The target is a nuclear transport factor 2 family protein from the Sinorhizobium/Ensifer group.

Target sequence: MVAVVEQFFAAINDRRIHDVLKAFLCGAVVNDQLTEYEGYDAIAAWLRRDLFDQHASIVAVQHTVRATGVVSMVEMTGDFAGLGLPEPLVLSWYFSIANGSIDQLVILRTAL

Starting nanobody, numbered sequentially along the chain: EVQLVESGGGLVQAGGSLRLSCVASGITSDLDYMAWYRQPPGNERDWVATIGPRGPHYADSVKGRFTVSRDNAKNTLYLQMNSLEPEDTATYYCWDQLEGIWGQGTLVTVSS

Structure prediction before any mutation:
């Protein structure tokens, strides 16, 4: 499961959008700080708007393996200063993984 | 319980320097991902600088003029502010990103 997550982060950092989308199951859901994106079209729009257009760079600093997924502590850098966010932004990415594919991703800040 | 106390604010002439301190109590880590924010009069809080394990990060508006540092033995985060401008006038806050805790702030006034 950790290899799936590390390949996913590498694809994001390389802007390889098709490889990122292929990591998801059909009908997968991303919940980014209580905004929900379901299916490939919504997830692709989220990737472009919130990550690629912001020049986001992701470093996973810790992975915790669970029975059906991984929790990754992540440093993000990018063009976030205009949004009042710190750099680096520290987030927890909660992956639900079935048969090597992501069926749900929840992204939360550590605290408000 | 973590508490953050800022000090070192005051009135300074444009072109001058100040050093702010943030003393953290109740912290058991190395002050990683702690940040400085500032709130100009009548405006929202803006991110200024973060110190992390891979080094400091700065907002463009302060880069080259401000330096963030830490003394882990004293649980203290510092902000060295040089070449101060009237636009730097604000209440400066220390923030612990991992605990979600703000300090009470210290006022910096830069006169022309």
């Amino acid at each position: 499961m950790v290899a799936v997550v590390e390949q996913f982060f590498a694809a994001i950092n390389d802007r390889r959008i098709h490889d990122v989308l292929k990591a998801f199951l059909c009908g997968a859901v991303v919940n980014d700080q209580l905004t929900e994106y379901e299916g490939y079209d919504a997830i692709a729009a989220w990737l472009r708007r919130d990550l690629f257009d912001q020049h986001a760079s992701i470093v996973a600093v810790q992975h915790t393996v669970r029975a059906t997924g991984v929790v990754s502590m992540v440093e993000m850098t990018g063009d976030f200063a205009g949004l009042g966010l710190p750099e680096p932004l520290v987030l927890s990415w909660y992956f639900s993984i079935a048969n090597g594919s992501i069926d749900q991703l929840v992204i939360l800040r550590t605290a408000l | 319980e973590v508490q953050l106390v800022e000090s070192g604010g005051g009135l300074v002439q444009a072109g001058g320097s100040l050093r702010l301190s943030c003393v953290a109590s109740g912290i058991t880590s190395d002050l990683d991902y702690m940040a400085w924010y500032r709130q100009p009069p009548g405006n929202e809080r803006d991110w200024v600088a973060t110190i992390g394990p891979r080094g400091p990060h700065y907002a463009d508006s302060v880069k080259g003029r401000f330096t963030v540092s830490r003394d882990n033995a004293k649980n203290t985060l510092y902000l060295q502010m040089n070449s101060l401008e009237p636009e730097d006038t604000a209440t400066y806050y220390c923030w612990d990103q991992l605990e979600g805790i703000w300090g009470q702030g210290t006022l910096v006034t830069v006169s022309s």

All structures and outcomes here are computed, with no measured affinity behind them.

Problem: What happens with G52->A and H57->N, both in the binder's CDR2?

Solution: The variant is superior by the score and becomes the incumbent, the best design so far. G52 had no steady contact, whereas the methyl group of A52 rests on target P88. H57 hydrogen-bonded to target E87 and lay against E87 and P88; the smaller N57 stays against E87 and bonds to its backbone. In CDR3, binder L98 and E99 gain contact with target L112, L98 also through a backbone-to-backbone hydrogen bond. Neither replacement can take the credit alone.

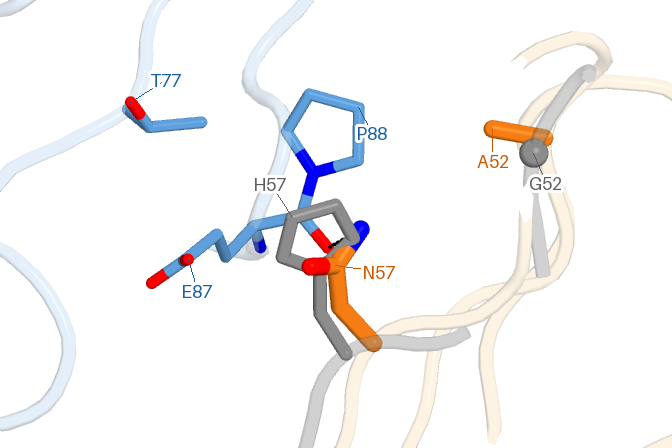
H57->N and G52->A near target T77, E87 and P88, with old side chains gray, new ones orange and target residues blue. The close-ups each come from a single predicted structure, whose polar contacts are dashed; the description keeps to bonds found in a majority of the models.

Problem: How does G100->Q in CDR3 fare?

Solution: Predicted affinity is far lower, and no reliable pose emerges. G100 made no steady contact with the target, so lost contacts do not explain this. Glycine permits unusual backbone angles, which the loop may need in this sequence context.

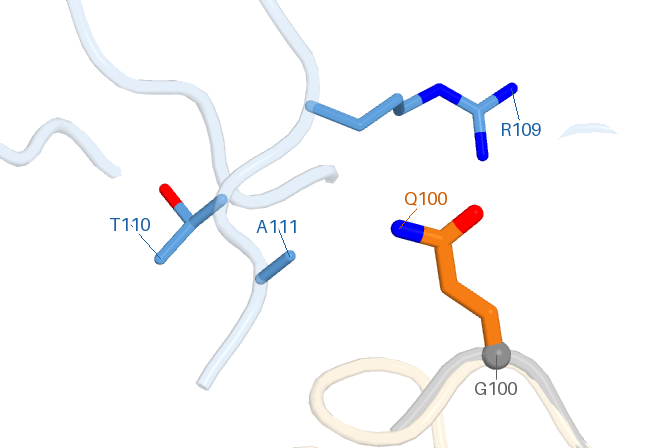
G100->Q on the incumbent's pose, near target R109, T110 and A111.

Problem: What comes of R54->F in CDR2 with L98->F in CDR3?

Solution: The pair is far inferior by the score, leaving the binding arrangement uncertain. R54 lay against target V59 and formed a salt bridge with E75, which uncharged phenylalanine cannot do. L98 nestled against target V90, T110 and L112, where a rigid ring may fit poorly. Either change could be responsible.

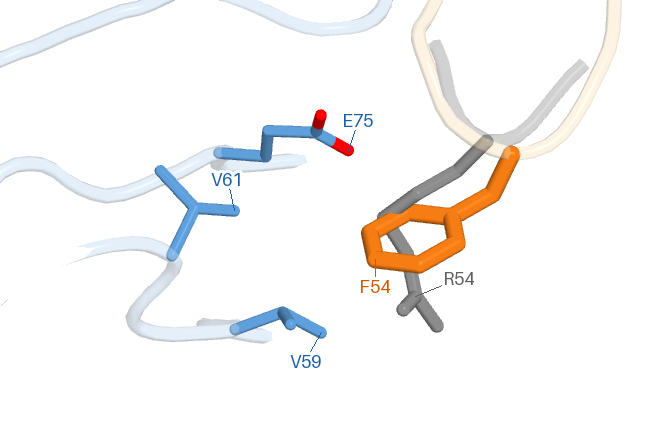
R54->F on the incumbent's pose, near target V59, V61 and E75.

Problem: What if Y33->L in CDR1 accompanies A52->S in CDR2?

Solution: Predicted affinity is much lower, and the complex cannot be modelled with confidence. Y33 hydrogen-bonded to target E75 while covering P88 and V90; leucine has neither its hydroxyl nor its broad ring. Serine adds polarity where A52 touched target P88. Both plausibly weaken the same patch.

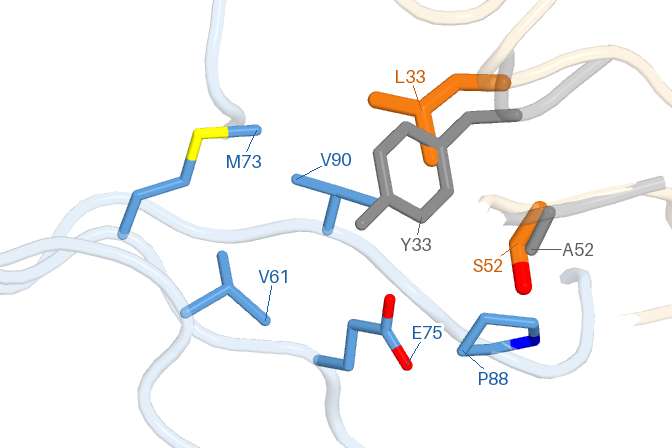
Y33->L and A52->S on the incumbent's pose, near target E75, P88 and V90.

Problem: How does CDR2 respond to T50->H, P53->R and N57->K?

Solution: By the score the variant is far inferior, with no dependable placement on the target. T50 and N57 both hydrogen-bonded to the backbone of target E87, while P53 only grazed E75. Positive side chains might seem to suit these glutamates, but the larger residues may disrupt short backbone contacts, and removing proline may loosen the loop.

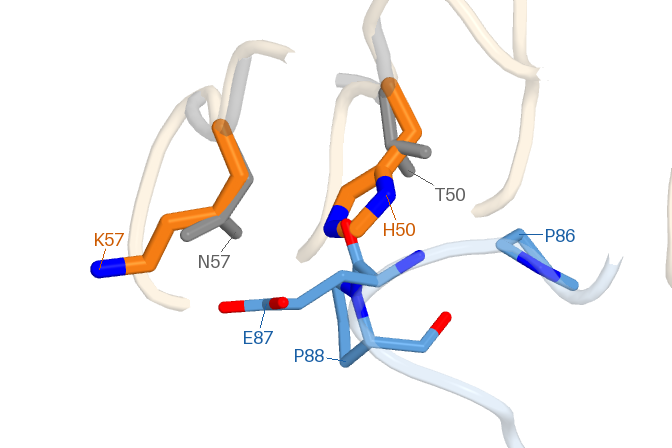
T50->H and N57->K on the incumbent's pose, near target P86, E87 and P88.

Problem: What does T50->R in CDR2 do by itself?

Solution: Predicted affinity is far lower, and the pose is unresolved. T50 fitted against target E87 and P88 while bonding to the E87 backbone. Arginine is probably too long to reproduce that close fit, even with a charge complementary to glutamate.

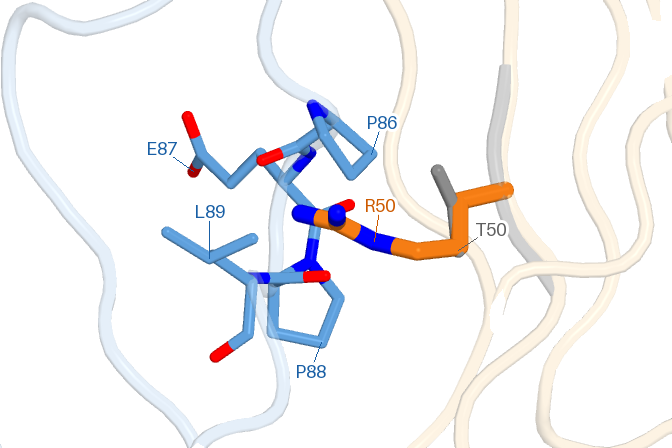
T50->R on the incumbent's pose, near target P86 through L89.

Problem: What is the effect of L98->Y in CDR3?

Solution: This single replacement is far inferior by the score and yields no trustworthy pose. Tyrosine puts a larger, flatter side chain with a polar tip where leucine met target V90, T110 and L112. The site seems sensitive to shape, so added bulk need not mean better packing.

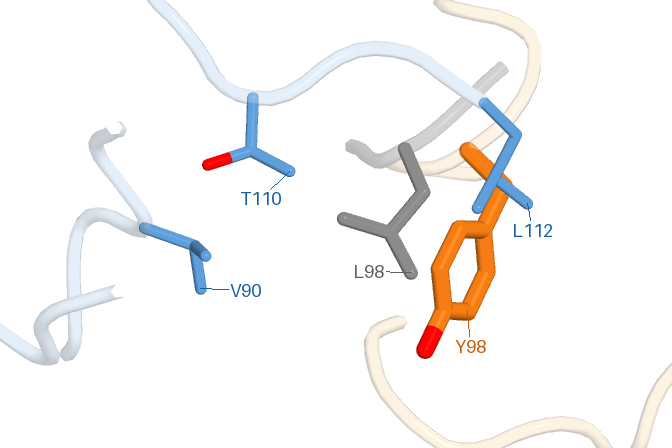
L98->Y on the incumbent's pose, near target V90, T110 and L112.

Problem: How do T50->H in CDR2 and L98->F in CDR3 work together?

Solution: Predicted affinity again ends up much lower, without a settled pose. Rings replace both the threonine beside target E87 and the leucine beside V90 and L112. Crowding is plausible at either site, but neither replacement has been tested alone.

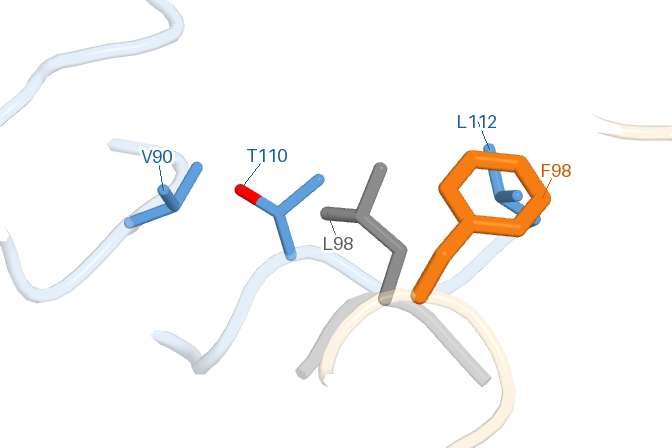
L98->F on the incumbent's pose, near target V90, T110 and L112.

Problem: What follows from A52->T and N57->D in CDR2, plus Q97->L in CDR3?

Solution: The combination is far inferior by the score, and its placement is uncertain. Q97 hydrogen-bonded to the backbone of target P88 and V90, which a leucine side chain cannot do. Aspartate brings negative charge beside target E87, and threonine adds bulk where alanine met P88. Any of these could contribute.

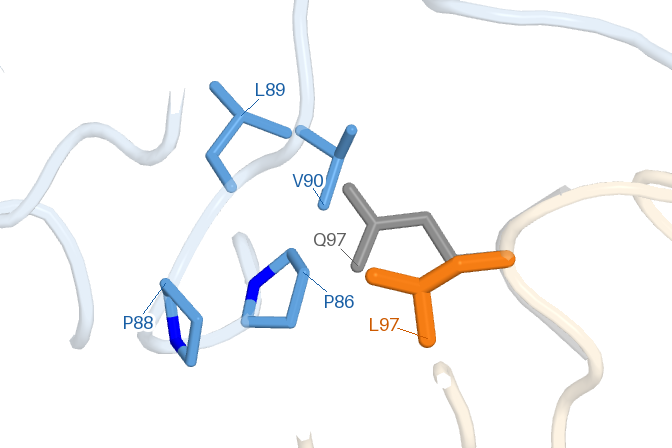
Q97->L on the incumbent's pose, near target P88, L89 and V90.

Problem: What do Q97->M and L98->I do to CDR3?

Solution: They give far lower predicted affinity and no convincing pose. Methionine roughly matches glutamine in length but lacks the amide that bonded to the target backbone. Isoleucine branches closer to the main chain than leucine, possibly disturbing the fit against target V90 and L112. Similar size does not guarantee similar interactions.

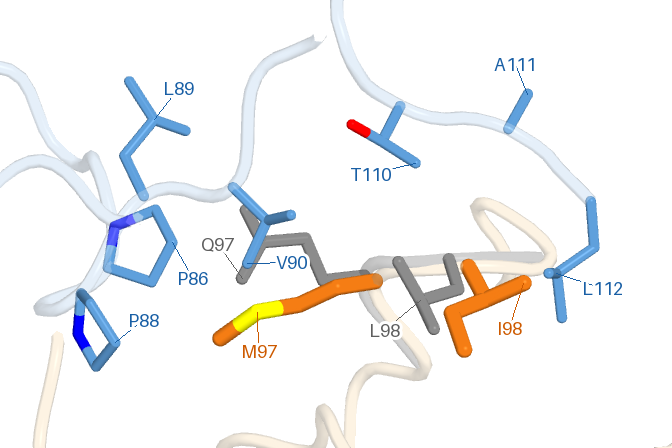
Q97->M and L98->I on the incumbent's pose, near target P88, V90 and L112.

Problem: How does a variant with S29->N, T50->V and L98->I, one in each CDR, compare?

Solution: It is far inferior by the score, with no reliable model of the complex. S29 had no steady contact. Valine mimics the shape of T50 but lacks a hydroxyl to bond with the target E87 backbone, and isoleucine again reshapes the contact with V90 and L112. Their separate effects are unknown.

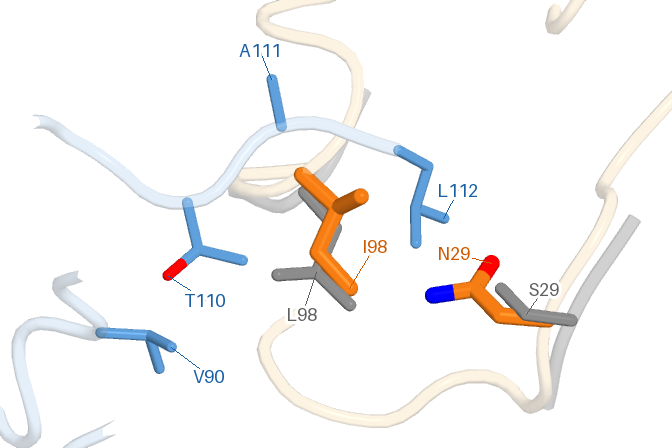
L98->I and S29->N on the incumbent's pose, near target V90, T110 and L112.

Problem: What results from T28->L in CDR1?

Solution: Predicted affinity is higher, making this the incumbent. Neither residue at position 28 touches the target steadily, so the benefit is presumably indirect. Target L112 now meets binder Y37 and W95, and Q97 gains a backbone hydrogen bond to target T110. Meanwhile L98 loses its contacts with T110 and L112. This rearrangement does not clearly explain the gain.

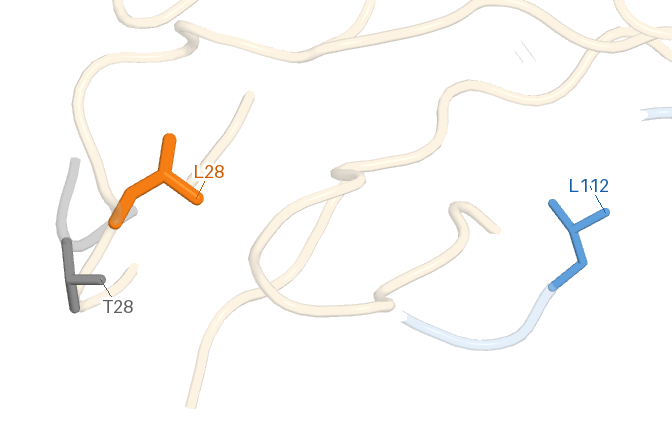
T28->L, shown with target L112.

Problem: What about D32->L in CDR1 with N57->Y in CDR2?

Solution: The variant is superior by the score, and both replacements are carried forward. Position 32 has no steady contact before or after. N57 by now only lay against target E87, whereas Y57 covers both E87 and P88; aromatic rings often pack well on proline. The preceding rearrangement also reverses: L98 regains T110 and L112, including the backbone bond, and the added contacts of Y37, W95 and Q97 disappear. The tyrosine is a plausible but unproven source of the gain.

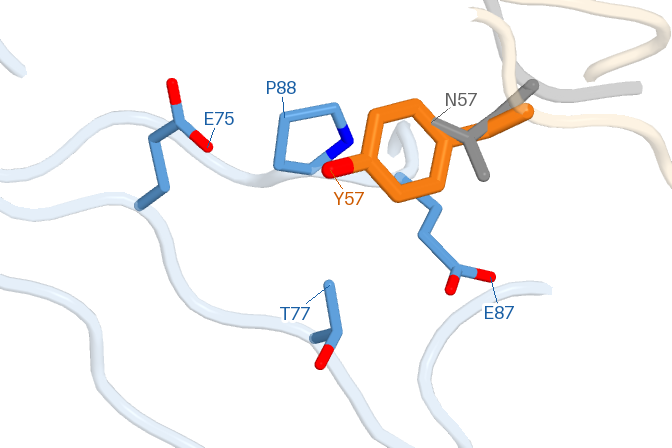
N57->Y near target E75, T77, E87 and P88.

Problem: How do Q97->W and L98->Q in CDR3 perform?

Solution: Predicted affinity is much lower, and the nanobody adopts a different pose. Q97 had bonded to the backbone of target P88 and V90; W97 instead lies against target E6, F9, V59 and A60. Q98 has no steady contact where leucine had gripped V90, T110 and L112. The new tryptophan contacts apparently cannot make up for the original arrangement.

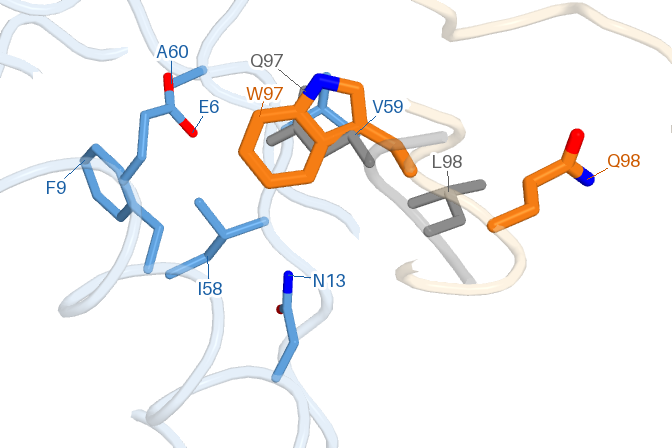
Q97->W and L98->Q, with the old binder laid onto the new pose, near target E6, F9, V59 and A60.

Problem: What is the result of Y33->R, Y57->W and E99->Q, one in each CDR?

Solution: The score marks this variant as far inferior, and no clear pose is found. Arginine could in principle pair with target E75, but gives up the ring that covered P88 and V90. Tryptophan enlarges the side chain against E87 and P88, and glutamine removes a charge beside target L112. The loss cannot be pinned on one of them.

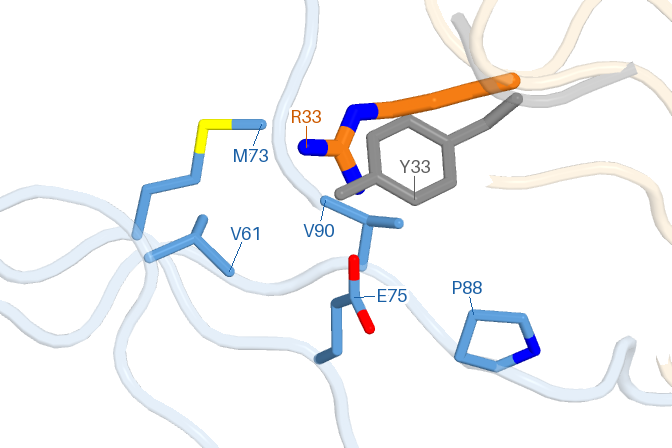
Y33->R on the incumbent's pose, near target E75, P88 and V90.

Problem: Where does S29->G in CDR1 lead when joined by E99->R and G100->Q in CDR3?

Solution: Predicted affinity is higher, and the variant takes over as incumbent. S29 had come to touch target L112, a contact glycine gives up. R99 lies against L112 as E99 did, and Q100 just brushes target R109 and A111. These small changes do not explain the gain. G100->Q was strongly unfavorable alone in an earlier design, so its effect seems to depend on the surrounding sequence.

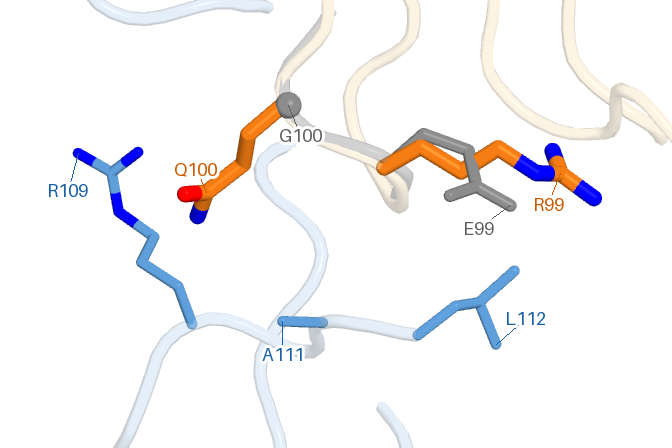
E99->R and G100->Q near target R109, A111 and L112.

Problem: What happens when R54->N in CDR2 is paired with Q97->Y in CDR3?

Solution: The pair is far inferior by the score and has no credible pose. Short, neutral asparagine cannot keep the salt bridge to target E75, and tyrosine is unlikely to reproduce the glutamine's bonds to the P88 and V90 backbone. Two polar anchors are probably lost together.

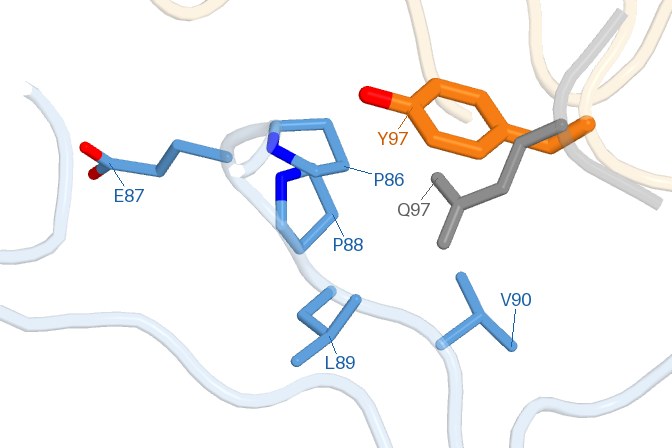
Q97->Y on the incumbent's pose, near target P86 through V90.

The best design overall carries T28->L, S29->G, D32->L, G52->A, H57->Y, E99->R and G100->Q. It is far superior to the start by the score, and its interface is predicted with confidence.

Final sequence: EVQLVESGGGLVQAGGSLRLSCVASGILGDLLYMAWYRQPPGNERDWVATIAPRGPYYADSVKGRFTVSRDNAKNTLYLQMNSLEPEDTATYYCWDQLRQIWGQGTLVTVSS

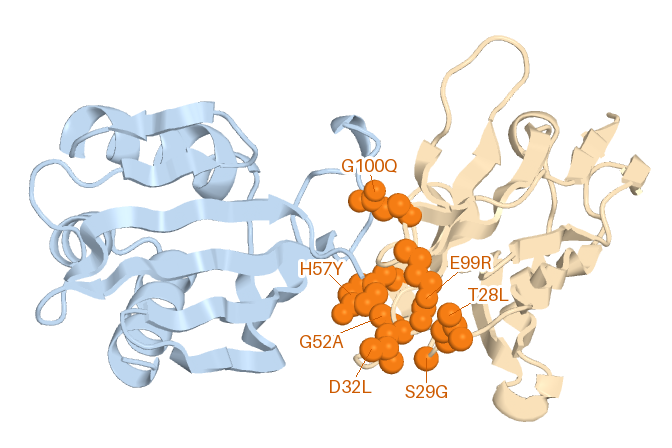
The final complex, target pale blue and binder pale orange, with side chains that differ from the start as orange spheres.

The predictions favor a binder that covers the target's G84 to V90 stretch and bonds to its exposed backbone. Binder Y37 bonds to G84, the small hydroxyl-bearing T50 to E87, and the amide of Q97 to P88 and V90. Aromatic residues supply the cover: W47 and W95 on P86, and Y33 and Y57 on P88. On one flank, target E75 takes a hydrogen bond from Y33 and a salt bridge from R54. On the other, leucine at binder position 98 fits V90, T110 and L112, with R99 also against L112.

The predictions argue most directly against arginine at binder position 50 and tyrosine at 98, each tested alone. Every variant that replaced Y33, T50, R54, Q97 or L98 had far lower predicted affinity, though most carried several changes. The favored approach keeps those side chains and varies the more tolerant positions around them, such as 28, 29, 32, 57 and 99.